Side-chain changes in a minibinder designed against a Thalassotalea HPt domain

The target was an HPt domain-containing protein from Thalassotalea, possibly a single domain of the full protein.

Target sequence: MEHLNTQIISEYTKALGKDVFLQTIDLYEQQAATYFTHLAEAVAKADYHAWQQHCHIMKSAAGNVGLNSLHQLLGSVEYSKDDFSQLNNELLKMRELHQLSLVELKKWLA

Starting binder sequence: MSREEELEAFRKLIRFLRKSSGFSEDFINLIFNIAEFVLDIAAESGNEDYIDLFYIMQRKLQEQIEENQKQ

All structures and effects on binding described here were computed predictions, not laboratory measurements.

The first variant, Lys60Arg in helix 3 of the binder, was predicted to bind better than the starting design. With lysine, the binder had no reliable placement on the target. Arginine formed a salt bridge with target Asp19, hydrogen-bonded to the backbone of target Leu16 and lay against target Leu16 and Val20. Both side chains are positive, so the advantage probably came from arginine's broad guanidinium group, which can serve several partners at once. This variant became the baseline.

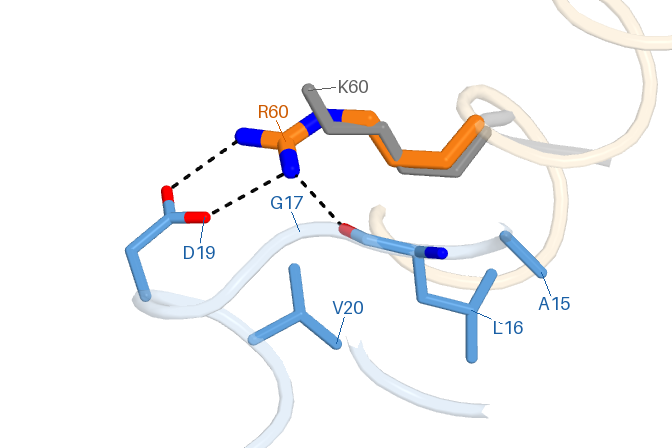
Lys60Arg near target Leu16, Asp19 and Val20, with the old side chain in gray, the new one in orange and target residues in blue. Each close-up shows one of several predicted models, with close polar atoms joined by dashes; the text goes by what most predictions agree on, which may be fewer bonds.

Arg60His greatly reduced predicted binding. The links to target Leu16, Asp19 and Val20 gave way to an uncertain binding arrangement. Histidine is shorter and mostly uncharged at neutral pH, and presumably could not span the same partners. Arg60 was retained.

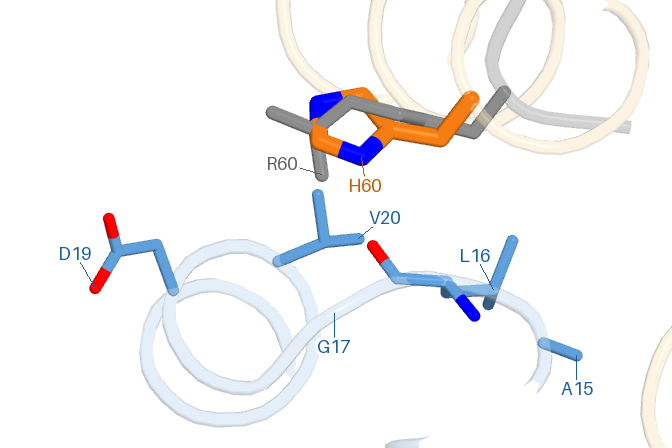
Arg60His beside target Leu16, Asp19 and Val20.

Met57Asn, also in helix 3, was predicted to bind much worse. The methionine had rested on target Leu16, whereas the asparagine variant could not be positioned with confidence. A short polar amide is a poor partner for leucine, which suggested that this site needed nonpolar reach. The change was discarded.

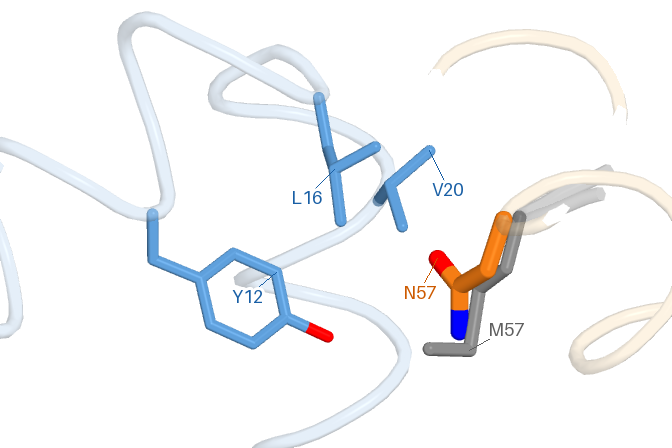
Met57Asn with target Tyr12, Leu16 and Val20.

Predicted binding was reduced by Ile41Arg/Leu61Val, and neither change was kept. In helix 2, arginine preserved the isoleucine's contacts with target Leu27 and Gln31. In helix 3, the shorter valine only grazed target Leu16, which leucine had packed against. Binder Phe37 also lost contact with target Ala61. Thinner cover over target Leu16 was a plausible cause, but the effects of the two changes could not be separated.

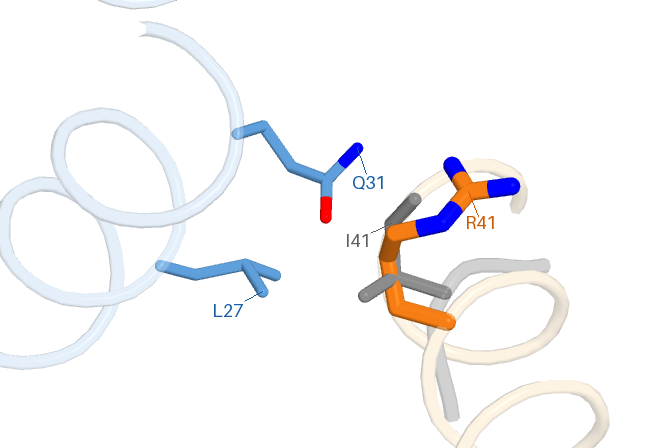
Ile41Arg, from the Ile41Arg/Leu61Val variant, next to target Leu27 and Gln31.

With Tyr50His in helix 3, predicted binding was greatly improved. Histidine stayed against target Leu27 but gave up the tyrosine's hydrogen bond to target Gln30. Elsewhere, the backbone of binder Ser24 gained a hydrogen bond to target Glu11, and binder Phe37 met target Tyr28. The local contacts did not explain the gain, although the smaller ring may have let the whole binder settle more favorably. His50 joined Arg60 in the baseline.

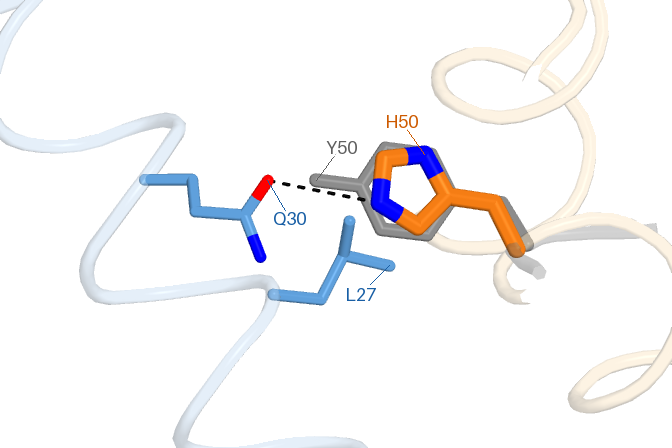
Tyr50His alongside target Leu27 and Gln30.

Phe23Lys, in the loop before helix 2, was predicted to bind worse. The phenyl ring had covered target Lys14 and Ala15, while lysine found no lasting partner. Binder Ser24 lost its hydrogen bonds to target Glu11, and binder Phe27 parted from target Tyr12. The ring probably steadied this loop, and a positive charge near target Lys14 may have added repulsion. The baseline kept Phe23.

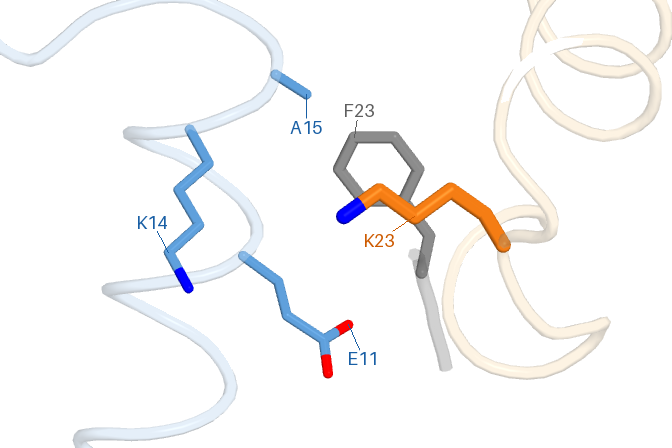
Phe23Lys near target Glu11, Lys14 and Ala15.

Phe27Tyr in helix 2 caused a large fall in predicted binding and was dropped. Phenylalanine had packed against target Glu11, Tyr12 and Ala15. Tyrosine kept only Ala15 and hydrogen-bonded to its backbone. Binder Glu44 gained a hydrogen bond to target Gln31 and binder Leu53 reached target Thr24, but the bonds from binder Ser24 to target Glu11 disappeared, as did the contact of binder Phe37 with target Gln31. The added hydroxyl apparently displaced a well-fitted ring, at a cost the new bonds did not repay.

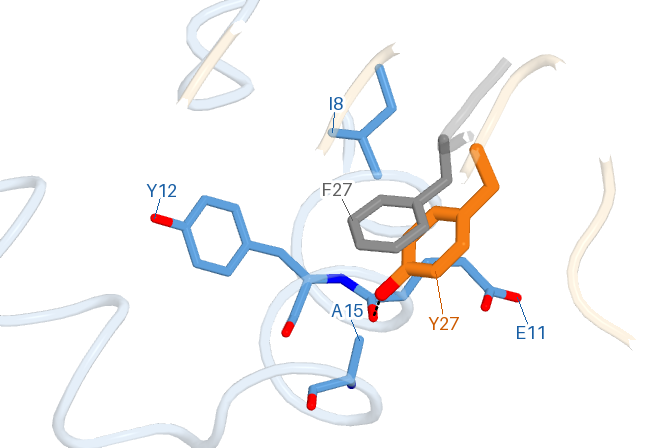
Phe27Tyr among target Ile8, Glu11, Tyr12 and Ala15.

The double variant Arg60Phe/Gln64Ser, in helix 3, was predicted to bind far worse, and no dependable complex emerged. Binder Gln64 had only brushed target Lys14 and Ala15, whereas phenylalanine could supply neither Arg60's salt bridge to target Asp19 nor its hydrogen bond to target Leu16. Given the histidine result, removal of arginine was the likelier cause, though Gln64Ser was not tested alone. Both original residues stayed.

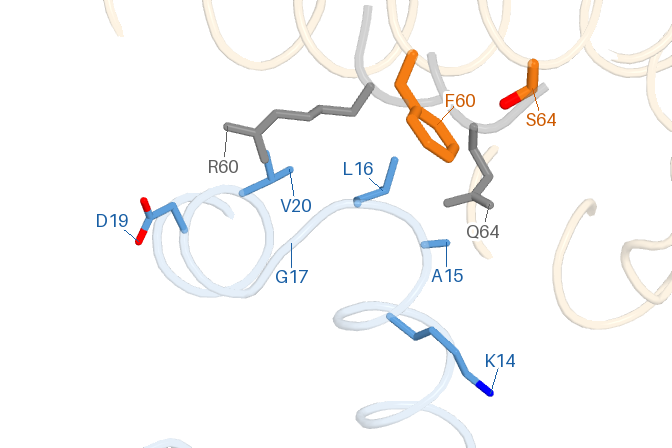
Arg60Phe/Gln64Ser by the target segment from Lys14 to Val20.

For Phe37Asp in helix 2, predicted binding was reduced. The ring had lain across target Leu27, Tyr28 and Gln31, and aspartate replaced that packing with a hydrogen bond to target Asn64. The bond seemingly did not compensate for the lost nonpolar surface or for bringing a charge to the interface. The change was not adopted.

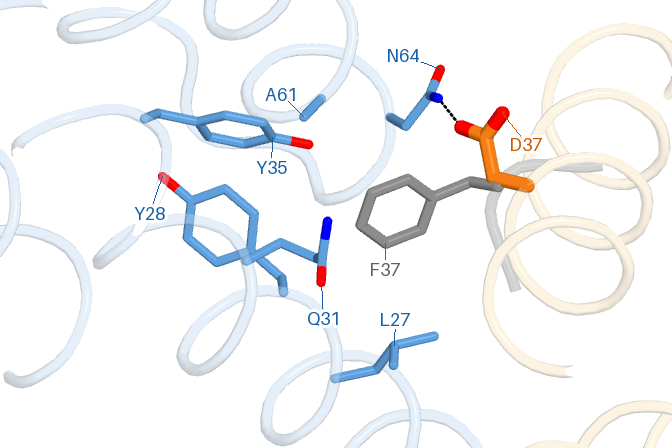
Phe37Asp with target Leu27, Tyr28, Gln31 and Asn64.

Val38Phe, at the neighboring position, was predicted to bind much worse. Phenylalanine kept the valine's contact with target Leu27 and added target Thr24, and binder Leu53 gained the same two partners. However, binder Phe37 came away from target Tyr28 and Gln31, and binder Ile41 from target Leu27. The bulky ring may have propped this part of helix 2 off the surface. Val38 remained in place.

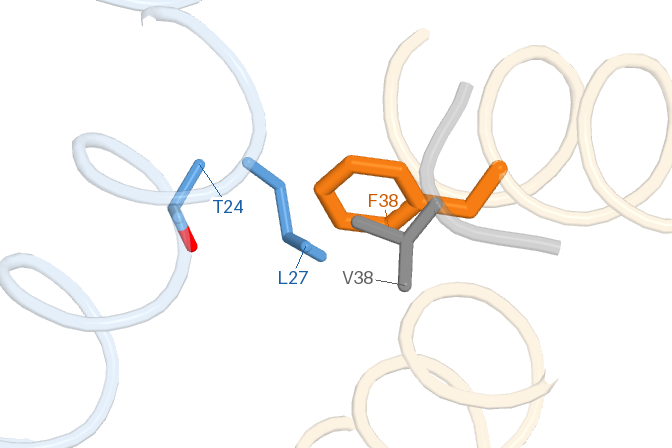
Val38Phe beside target Thr24 and Leu27.

Leu30Ala, in helix 2, greatly improved predicted binding. Leucine had contacted target Ile8 and Asn64. Alanine retained Asn64, and its backbone accepted a hydrogen bond from target Tyr12. Binder Asn33 now met target Asn64, binder Ile34 traded target Tyr12 for Val65, and binder Ile56 reached target Val20. This pattern suggested that leucine had been too large to let the helix seat closely. Ala30 was carried into the baseline.

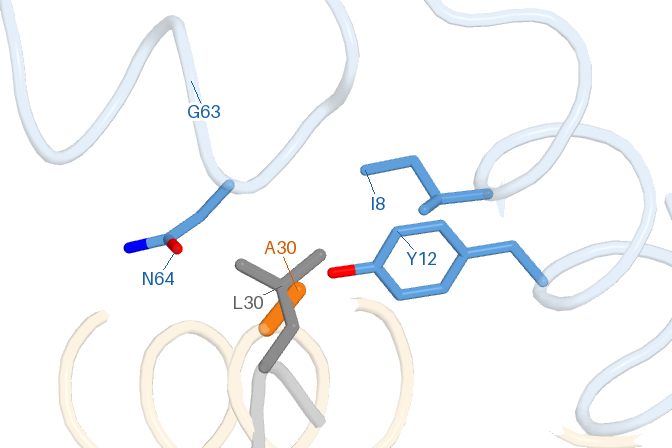
Leu30Ala near target Ile8, Tyr12, Gly63 and Asn64.

Phe37Leu/Ile56Met was predicted to bind better. At position 37, the ring's packing on target Tyr28 and Gln31 gave way to glancing contact with target Tyr35 and Ala61. In helix 3, methionine lay on target Val20 as isoleucine had, and nearby binder Leu53 gained target Leu27. Both sites stayed nonpolar, but the contacts offered no clear explanation, and neither change could be credited alone. The pair entered the baseline together.

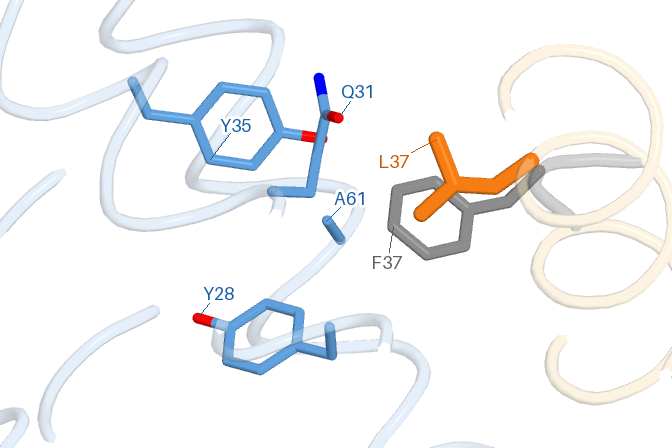
Phe37Leu, from the Phe37Leu/Ile56Met variant, with target Tyr28, Gln31, Tyr35 and Ala61.

Predicted binding was reduced with Leu37Asp/Ile41Gln in helix 2. Aspartate lost the leucine's light touch on target Tyr35 and Ala61 and held no other partner, while glutamine kept the isoleucine's contacts with target Leu27 and Gln31. Binder Asn33 gained a hydrogen bond to target Asn64, and binder Ile34 and Leu53 reached target Thr24. The earlier Phe37Asp result pointed to aspartate as the liability, although this pair could not establish that. The baseline was left as it stood.

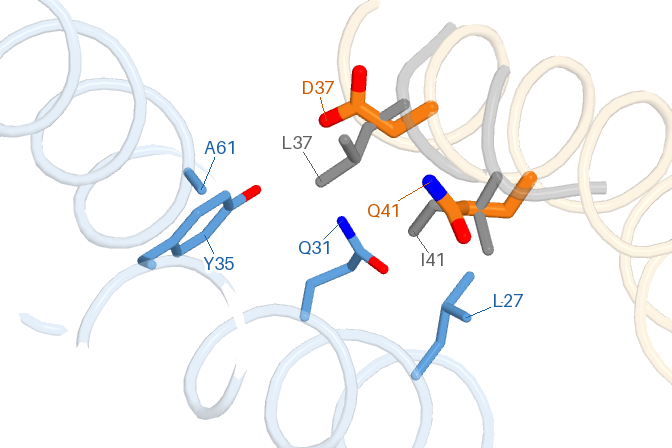
Leu37Asp/Ile41Gln facing target Leu27, Gln31, Tyr35 and Ala61.

Phe27Pro sharply reduced predicted binding and was set aside. In this baseline, the ring contacted target Ile8, Glu11, Tyr12 and Ala15, and proline made no persistent target contact. Binder Ile34 regained target Tyr12, but binder Phe23 lost target Glu11 and binder Ile31 lost target Leu16. Removing the ring probably left the site unfilled, and proline's constrained backbone may also have disturbed helix 2.

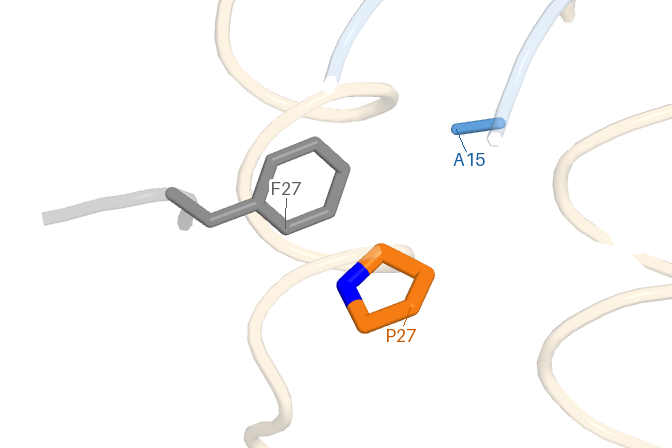
Phe27Pro near target Ala15, with the old binder superimposed on the new pose.

Phe27Met was also predicted to bind far worse. Methionine reached target Glu11 and Ala15 but not Ile8 or Tyr12. Binder Ile34 again met target Tyr12, while binder Phe23 lost its packing and Ser24 its backbone bond with target Glu11, and binder Ala30 left target Asn64. Hydrophobicity alone thus seemed insufficient. Taken with tyrosine and proline, the result implied a site suited to a flat ring without a polar tip, and Phe27 was kept.

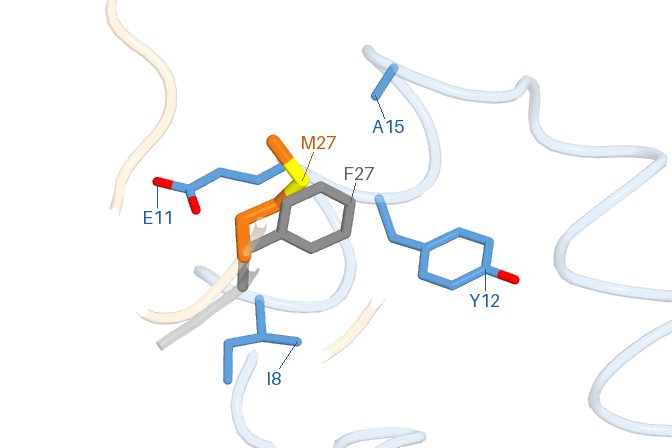
Phe27Met among target Ile8, Glu11, Tyr12 and Ala15.

Ile14Thr, in helix 1, left predicted binding essentially unchanged. Neither side chain made sustained contact with the target, which probably explained the tolerance. Binder Leu61 lost its contact with target Leu16 at no evident cost, so that contact did not appear indispensable. The change was not carried forward.

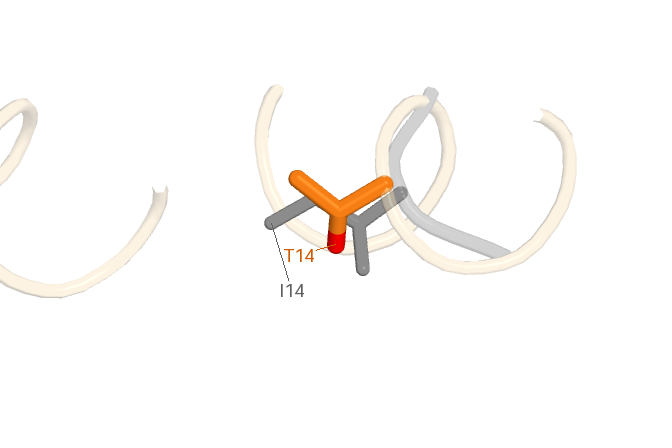
Ile14Thr, with no target residue close enough to be drawn.

With Ile41Gln alone, predicted binding was about the same as for the baseline, which retained isoleucine. Glutamine still lay against target Leu27 but no longer against Gln31. Its methylene groups apparently provided enough nonpolar surface here. This tolerance strengthened the inference that aspartate had caused the decline in Leu37Asp/Ile41Gln.

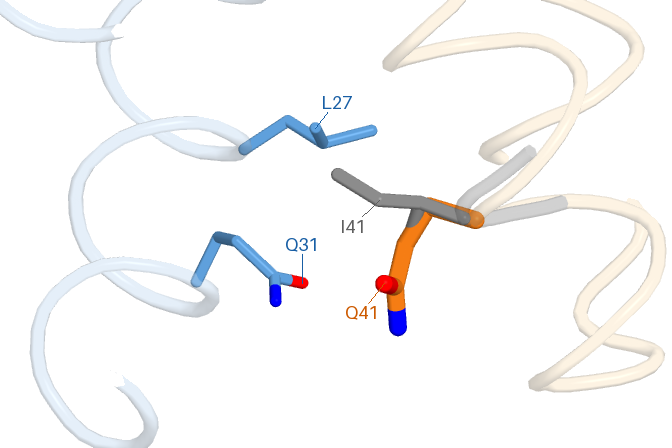
Ile41Gln next to target Leu27 and Gln31.

The best design overall carried Leu30Ala/Phe37Leu/Tyr50His/Ile56Met/Lys60Arg. It was predicted to bind far better than the starting design, and its interface was modelled with confidence.

Final binder sequence: MSREEELEAFRKLIRFLRKSSGFSEDFINAIFNIAELVLDIAAESGNEDHIDLFYMMQRRLQEQIEENQKQ

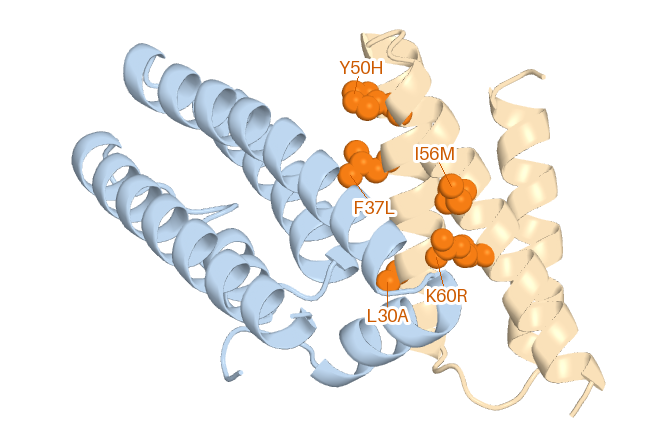
The whole final complex, with the target in pale blue, the binder in pale orange and side chains that differ from the start as orange spheres.

Taken together, the predictions favored a largely nonpolar face, formed by binder helices 2 and 3 and the loop before helix 2, with a few well-placed polar links. Position 60 called for arginine, which joined target Asp19 and the Leu16 backbone while covering Val20. Binder Met57, Ile31 and Leu61 surrounded target Leu16, and binder Met56 lay on target Val20. Phenylalanine was preferred at binder positions 23 and 27, over the target patch of Ile8, Glu11, Tyr12, Lys14 and Ala15, with binder Ser24 hydrogen-bonding to target Glu11.

Elsewhere, the predictions favored modest size. Alanine suited position 30, opposite target Tyr12 and Asn64, with binder Asn33 and Ile34 covering the target's Asn64 and Val65 region. Around target Leu27, where binder Leu53 also packed, valine was preferred to phenylalanine at position 38 and histidine to tyrosine at position 50. Position 37 did better with nonpolar side chains, although leucine there was favored only in combination with Met56. Position 41 tolerated glutamine, and position 14 tolerated threonine.

The predictions argued against replacing Arg60 or Phe27, putting a short polar residue at position 57, adding bulk at positions 30 or 38, and introducing lysine at position 23 or aspartate at position 37. They also argued against trading well-fitted packing for a new hydrogen bond, as happened with both Phe27Tyr and Phe37Asp.